Designing a nanobody against archaeal ribosomal protein L30e

The target was the 50S ribosomal protein L30e from Archaea.

Target sequence: MDEARALKVAVDTGKVIFGIRRTKMAANEKKARLLVVASNCPDVELKSFRGVKVHAFRGTNAELGAACGVPFSVSALAVLDPGESNILSL

Starting nanobody, numbered sequentially along the chain: QVQLVESGGGLVRTGGSLRLSCAASGSTSGIKRLKWYRQAPGLQREWIATIIGRYNVGYASSVEGRFTGSRENEETVYLYLNNLEPEDTAVYYCEVLDEDTGESYWGQGTQVTVSS

Folding the sequences together gives this model.
């Protein structure tokens, strides 16, 4: 499955939270079903986070933002609800 | 805590236009993402638009080119419905996501009825 399309559908139809701080909060509170981390994300703890599946996005934070259909860079995001997407299959 | 109120619905003829509004109150600082949905009788709720900050970032294919989101300010977002068809008849809802808590808040909806 095209990961960029899965991300866009999840953002549009599901619950996706952007940002390193918010992603950590969602993961620590066990609300996140998947974390997606950009290749240039500076946070080491997220890349090795335990207890939640972590997908290493193959692109930069600029490319991850573009994949999500937003006009800003995204270093990390948490998927709380996949909506109509198959993003949890990554 | 966010409270949402949709308004601007009504009865219009095919080809007509309406402007819906979504007014947010309560703890509205930090609300950056607002979505529009609609639900026709007997059907599941359908996502139709996503607005993040001042940007319109997505529209469902069924409404693209005819509907436009517009943010007035941090508390008020519009949805312009143009070239309406009877198939657009539905209750229209706005939804916001509190990105700090992961909670979604919904309005009560506003009825749009398009007559032939």
């Amino acid at each position: 499955m095209d990961e960029a399309r899965a991300l866009k559908v999840a953002v549009d139809t599901g619950k996706v939270i952007f940002g390193i701080r918010r992603t950590k909060m969602a993961a620590n509170e066990k609300k996140a079903r998947l974390l997606v981390v950009a290749s240039n994300c500076p946070d080491v703890e997220l890349k090795s986070f335990r207890g939640v599946k972590v997908h290493a996005f193959r692109g930069t934070n600029a490319e991850l933002g573009a994949a999500c259909g937003v006009p800003f860079s995204v270093s990390a995001l948490a998927v709380l609800d996949p909506g109509e997407s198959n993003i949890l299959s990554l | 805590q966010v409270q949402l109120v949709e308004s601007g619905g009504g009865l219009v003829r095919t080809g007509g236009s309406l402007r819906l509004s979504c007014a947010a109150s309560g703890s509205t600082s930090g609300i950056k993402r607002l979505k529009w949905y609609r639900q026709a009788p007997g059907l599941q709720r359908e996502w139709i638009a996503t607005i993040i900050g001042r940007y319109n970032v997505g529209y469902a294919s069924s409404v693209e080119g005819r509907f436009t989101g517009s943010r007035e300010n941090e508390e008020t977002v519009y949805l312009y419905l143009n070239n309406l068809e009877p198939e657009d008849t539905a209750v229209y809802y706005c939804e916001v996501l509190d990105e700090d808590t992961g909670e979604s808040y919904w309005g009560q909806g506003t009825q749009v009825t398009v007559s032939s």

All structures and effects on binding described here were computed, and none was checked by experiment.

The first candidate carried G102F in the nanobody's CDR3, and predicted binding was greatly improved. The glycine had offered a backbone hydrogen bond to target K15. Phenylalanine gave that up and settled against target I17, M25, A26, E29, K31 and L80. The gain probably came from covering a largely nonpolar patch that glycine, with no side chain, had left exposed. This became the working design.

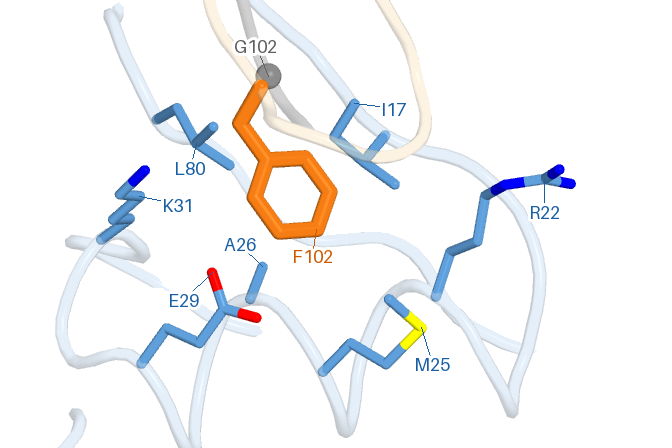
G102F near target I17, M25, A26 and L80, with the old side chain in gray, the new one in orange and target residues in blue. Throughout, dashed lines are the polar contacts of just the one model drawn; the description keeps to bonds found in a majority of the models.

Next came G58Q in CDR2 together with F102P, and the modelled interface deteriorated sharply. No reliable complex was obtained. Proline would cover little of the patch occupied by F102 and would constrain the loop, while glutamine added bulk close to target K8 and D12. Either could have been responsible, and both were discarded.

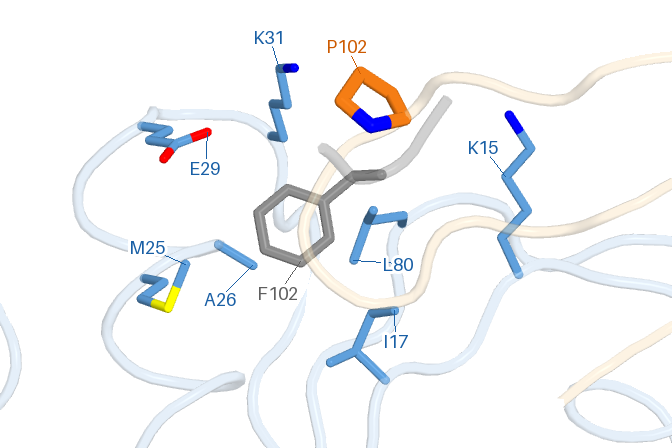
F102P overlaid on the earlier pose, with target I17, M25, A26 and L80.

K32R and R33L in CDR1 were combined with F102L. The modelled interaction got stronger. K32 had made no lasting contact, whereas R32 lay against target F18 and F72 and hydrogen-bonded to the F18 backbone, despite the like charge of target R22 nearby. L33 kept its predecessor's contact with F18 but lost the bond to the target V16 backbone. L102 still covered target I17, M25, A26 and K31, so that patch did not require an aromatic ring. The credit could not be divided, and all three mutations entered the working design.

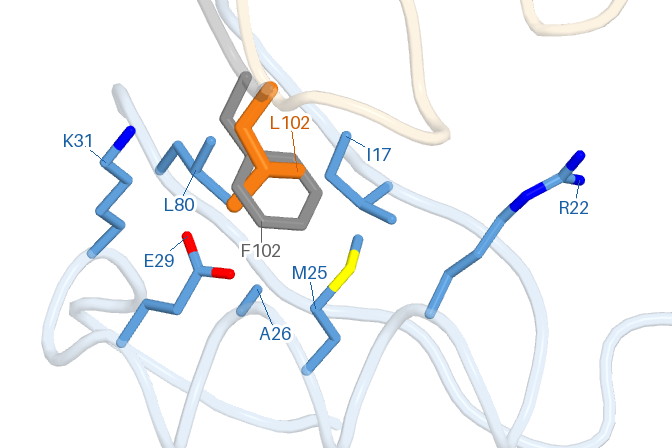
F102L beside target I17, M25, A26 and K31.

With V57Y in CDR2 and D100S in CDR3, predicted binding was reduced. D100 had formed salt bridges with target R21 and R22, which neutral serine could not replace, and S100 only grazed target M25. The backbone hydrogen bond from binder position 57 to target K8 also disappeared. Both losses were plausible causes, and neither mutation was kept.

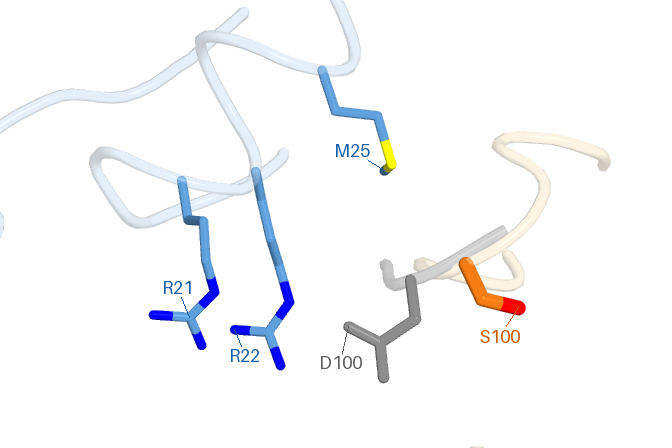
D100S with target R21, R22 and M25.

The CDR3 mutation L97D, made alone, left the modelled interaction much weaker, with no dependable placement of the nanobody. L97 had rested against target K15 and I17. An acid beside a lysine may look attractive, but much of a lysine side chain is hydrocarbon. Aspartate probably removed useful nonpolar contact and put a charge where it was costly to bury. Leucine stayed.

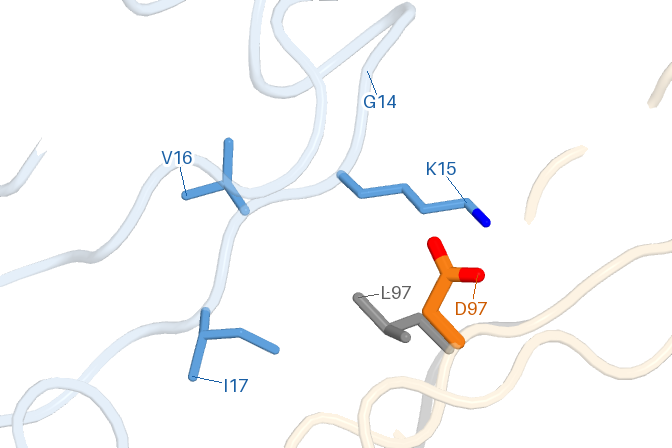
L97D overlaid on the earlier pose, with target K15 and I17.

Another candidate made the conservative CDR2 mutation I52L, and predicted binding was reduced. Isoleucine had touched target V70 and P71. Leucine turned toward target F18 and F72 instead, and binder R32 lost its contact with F72. Since the two isomers differ in where they branch, shape appeared to matter here beyond hydrophobicity. The working design was retained.

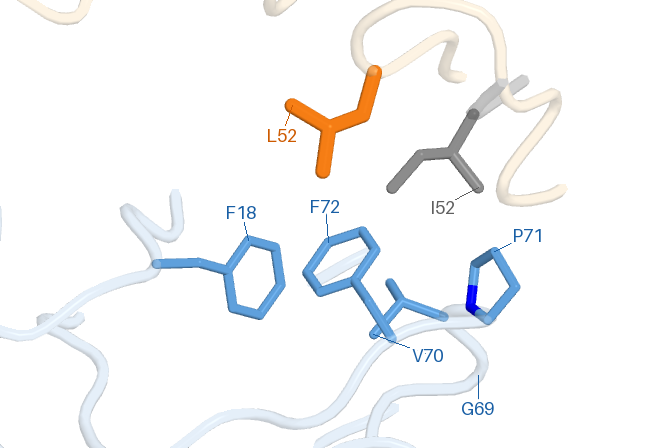
I52L among target F18, V70, P71 and F72.

G30L in CDR1, T50I in CDR2 and E99P in CDR3 were tried together. The modelled interface deteriorated badly, and the nanobody adopted a different pose. T50 had hydrogen-bonded to the backbone of target D12, and E99 to that of F18 while also touching target I17 and R22. Isoleucine and proline lack those polar side chains, and none of the new residues made substantial contact. With the whole pose altered, no single cause could be assigned, and the set was dropped.

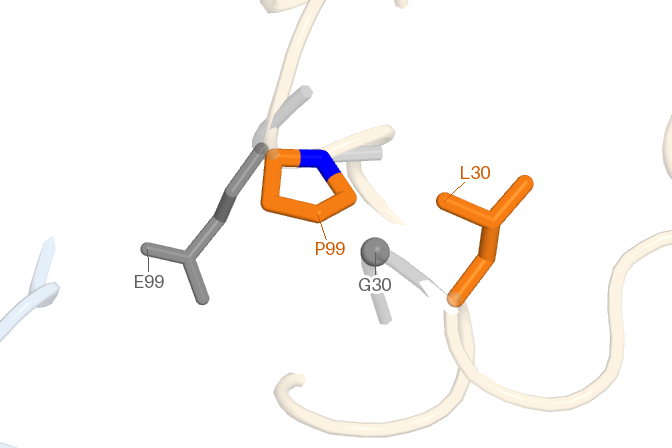
E99P and G30L with the old binder overlaid on the new pose, where no target residue is near enough to be drawn.

L102Y followed as a single mutation. Predicted binding was greatly reduced, and the model gave no trustworthy complex. Phenylalanine had been accommodated here, although with different CDR1 residues, so the ring alone was an unlikely explanation. More probably, tyrosine's hydroxyl was too polar or reached too far for the patch around target I17, M25 and A26. L102 remained.

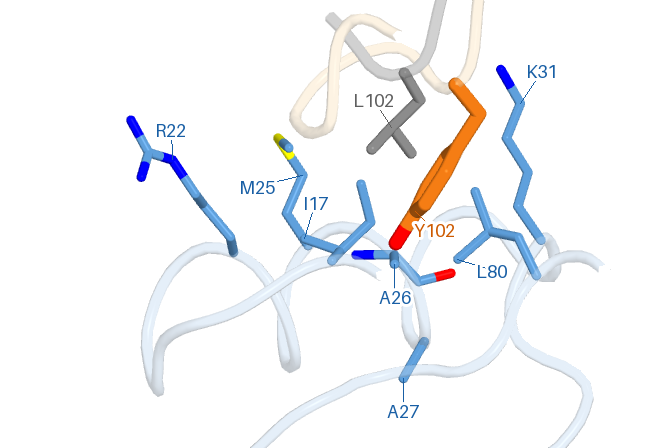
L102Y overlaid on the earlier pose, with target I17, M25, A26 and L80.

The next candidate paired L33R, restoring the starting residue, with G58A. Its modelled interaction was much weaker. R33 gave up leucine's contact with target F18 and only brushed target V11 and V16, without regaining its original hydrogen bond. A58 pressed against target D12, where glycine had hardly touched. Lost nonpolar contact, crowding at position 58 or both could explain the result, and neither mutation was adopted.

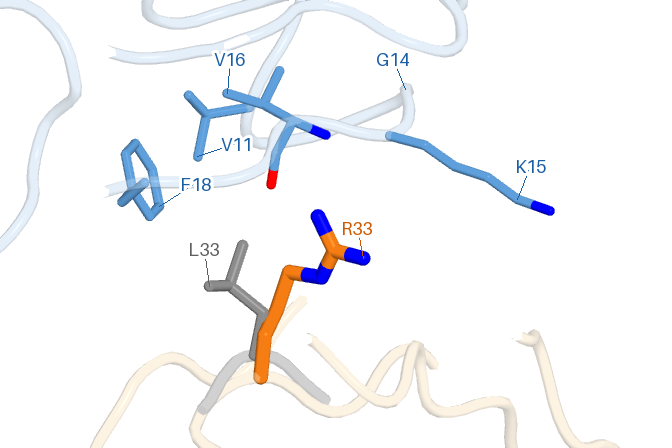
L33R with target V11, V16 and F18.

When D100M was made alone, the modelled interaction got weaker. Like serine before it, methionine lost the salt bridges to target R21 and R22 and made only glancing contact with target M25. New salt bridges from binder E95 to target K15 and from binder E99 to target R22 did not compensate. This supported a preference for negative charge at position 100, and aspartate was kept.

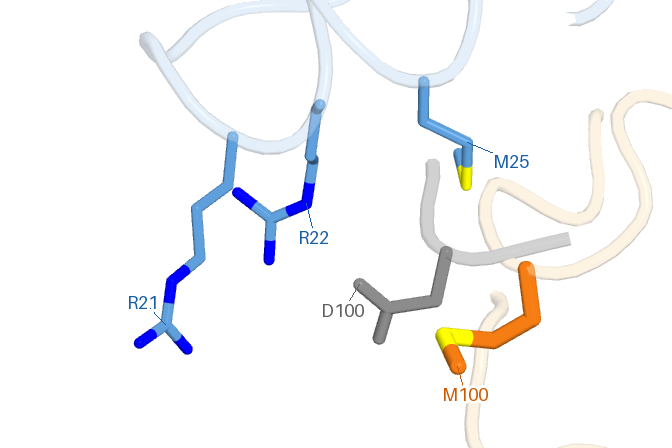
D100M with target R21, R22 and M25.

K35L in CDR1 was combined with V57F and L97Y, and the modelled interface deteriorated severely, leaving no credible pose. K35 had donated hydrogen bonds to the backbone of target V11, D12 and G14, at the end of a helix where exposed carbonyls suit a positive group. A leucine side chain cannot do this. The two new aromatic rings might also have caused crowding, so the blame remained shared. All three were set aside.

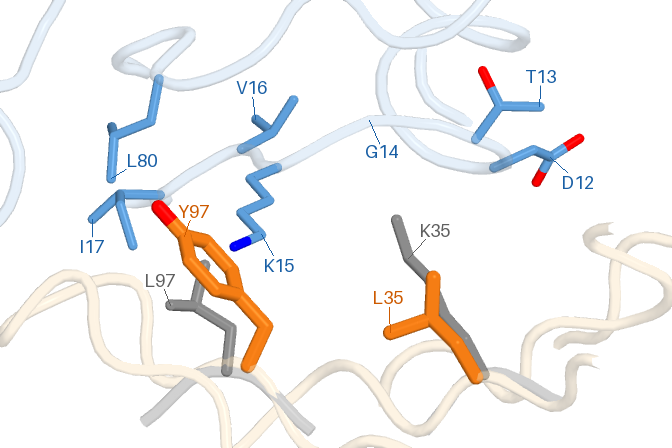
K35L and L97Y overlaid on the earlier pose, with target D12, G14, K15 and I17.

Two CDR2 mutations, I52A and Y55L, came next, and predicted binding was improved. A52 kept contact with target V70 but released P71, while position 55 had no persistent contact before or after. The notable gain was at binder N56, which now lay against target G69 and P71 and hydrogen-bonded to the G69 backbone. Smaller side chains may have let the two loops fit together more closely, though neither mutation was tested alone. Both joined the working design.

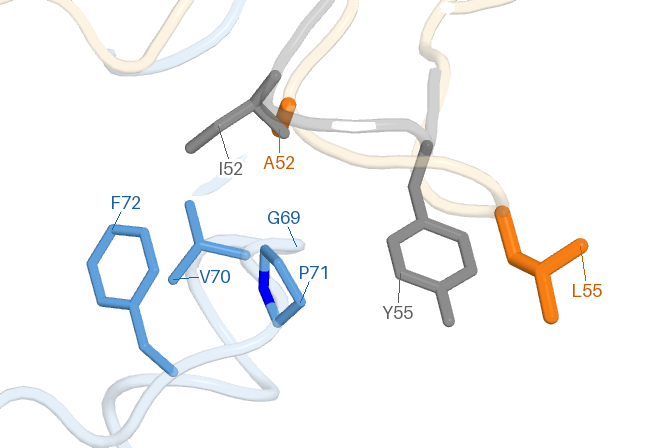
I52A and Y55L beside target G69, V70, P71 and F72.

A candidate with T50D, G58P and L102E showed greatly reduced predicted binding and could not be placed with confidence. Each mutation had a likely cost. D50 brought an acid next to target D12, proline restricted a previously flexible backbone, and E102 introduced charge where leucine had met target M25, A26, K31 and L80. Their effects could not be separated, and none was retained.

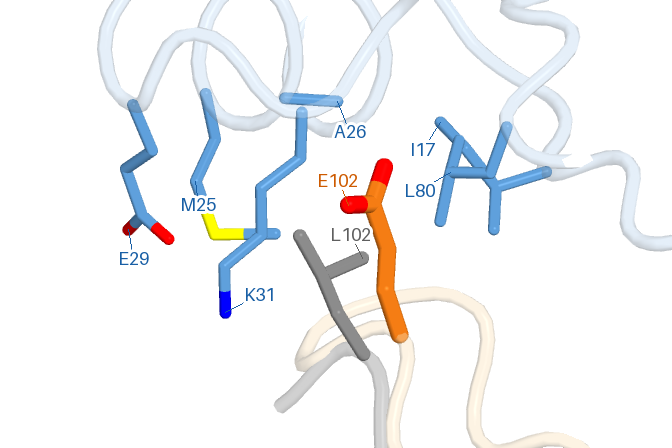
L102E overlaid on the earlier pose, with target M25, A26, K31 and L80.

For L33W, K35Q and L97W together, the modelled interaction became far weaker, and no convincing complex emerged. Tryptophans may have been too large for the spaces that the leucines filled beside target F18 and beside target K15 and I17. Glutamine can donate hydrogen bonds, but it lacks the reach and charge that K35 brought to the helix end. The working design stood.

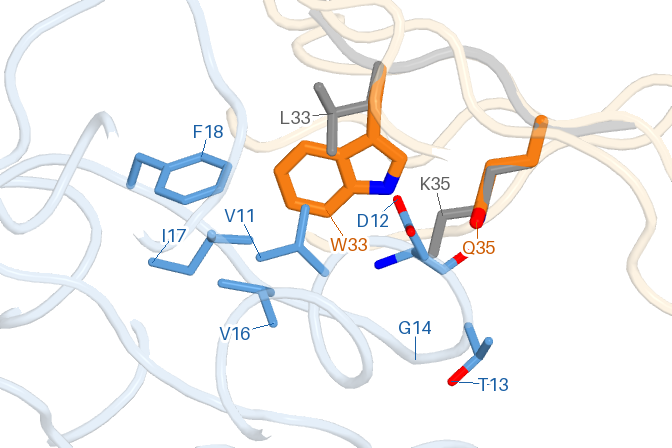
L33W and K35Q overlaid on the earlier pose, with target V11, D12, G14 and F18.

The milder pair L33V and K35R reduced predicted binding. R35 preserved the hydrogen bonds to the backbone of target V11, D12 and G14, whereas the shorter V33 only skimmed target F18 and V70. The contacts therefore pointed toward position 33, although a cost from the bulkier arginine could not be excluded. Neither mutation was carried forward.

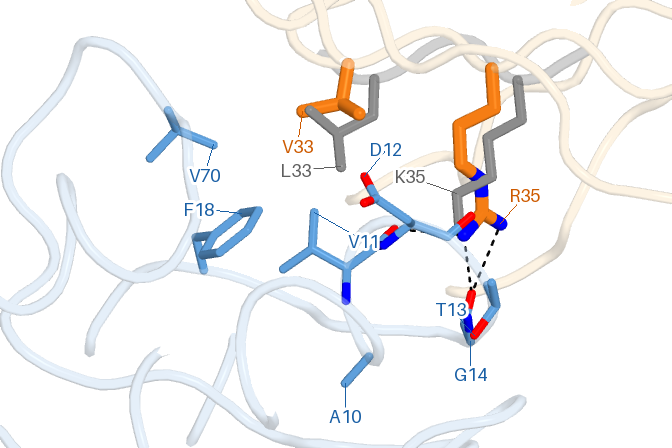
K35R and L33V with target V11, D12, G14 and F18.

Reverting position 32 with R32K left predicted binding essentially unchanged. Lysine lost the hydrogen bond to the target F18 backbone but still lay against target F18 and F72. That bond evidently added little, which suggested that the earlier gain from K32R, R33L and F102L owed more to one or both leucines. The working design kept R32.

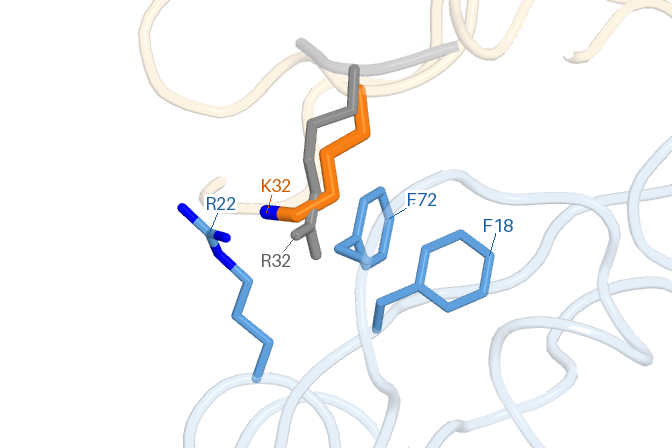
R32K with target F18, R22 and F72.

G30S and G58Q were then combined with E103K in CDR3, and the modelled interface deteriorated markedly. Positions 30 and 103 made little or no contact either way. Q58 gained a hydrogen bond to target K8, but binder T50 lost its hold on target D12, and binder N56 lost its bond to target G69. The glutamine may have displaced CDR2, although the charge reversal at 103 could also have mattered. The candidate was rejected.

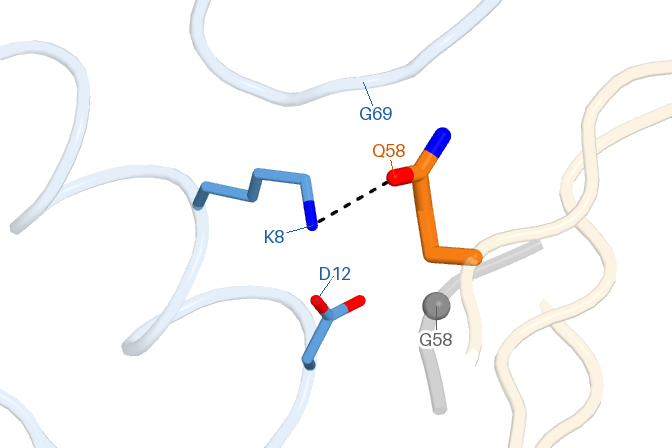
G58Q with target K8, D12 and G69.

G53E in CDR2 together with D100E made the modelled interaction weaker. E100 maintained the salt bridges with target R21 and R22, and E53 added contact with target P71 and F72. Meanwhile, binder A52 left target V70, and binder T50 shifted its hydrogen bond off the backbone of target D12. An acid against a nonpolar surface may have been costly, but the contacts gave no clear explanation. Neither mutation was kept.

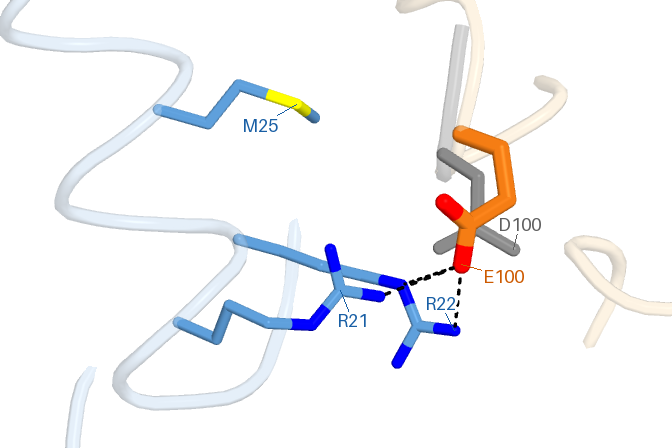
D100E with target R21, R22 and M25.

With L33G and the CDR3 mutation S104G, predicted binding was sharply reduced, and no reliable pose was found. The glycines removed the side chains that had touched target F18 and hydrogen-bonded to target K15, respectively, and probably loosened both loops. This pair was also discarded.

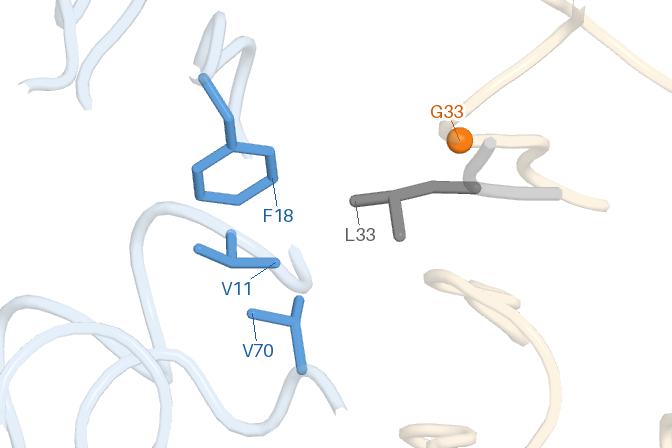
L33G overlaid on the earlier pose, with target V11, F18 and V70.

The best design overall carried K32R, R33L, I52A, Y55L and G102L. Its predicted binding was greatly improved over the starting nanobody, and its interface was modelled with confidence.

Final sequence: QVQLVESGGGLVRTGGSLRLSCAASGSTSGIRLLKWYRQAPGLQREWIATIAGRLNVGYASSVEGRFTGSRENEETVYLYLNNLEPEDTAVYYCEVLDEDTLESYWGQGTQVTVSS

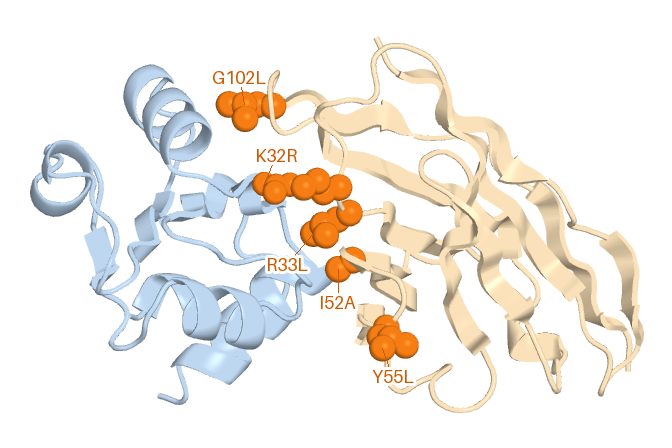
The final complex, with the target in pale blue, the binder in pale orange and side chains that differ from the start as orange spheres.

The predictions favored well-fitted nonpolar side chains on this target's hydrophobic surfaces. The clearest case was binder position 102, where leucine or phenylalanine suited the patch around target M25, A26 and L80. Leucine was also favored at 97, against target K15 and I17, and at 33, against target F18, although the evidence for 33 came from combined mutations. Either arginine or lysine served at 32, beside target F18 and F72.

Polar contacts surrounded these patches. The models favored an acid at binder position 100 for target R21 and R22, and a positive hydrogen-bond donor at 35 for the backbone of target V11, D12 and G14. Binder W47 and T50 also held target D12, while E99 bonded to the target F18 backbone and S104 to target K15. In CDR2, the pairing of A52 and L55 was favored, with N56 reaching the target loop from G69 to P71.

The predictions argued against tyrosine at binder position 102, aspartate at 97, leucine at 52 and a neutral residue at 100. Replacing G58, or putting large aromatic residues at 33, 57 or 97, also accompanied weaker predicted binding, but always alongside other mutations, so those warnings were less certain.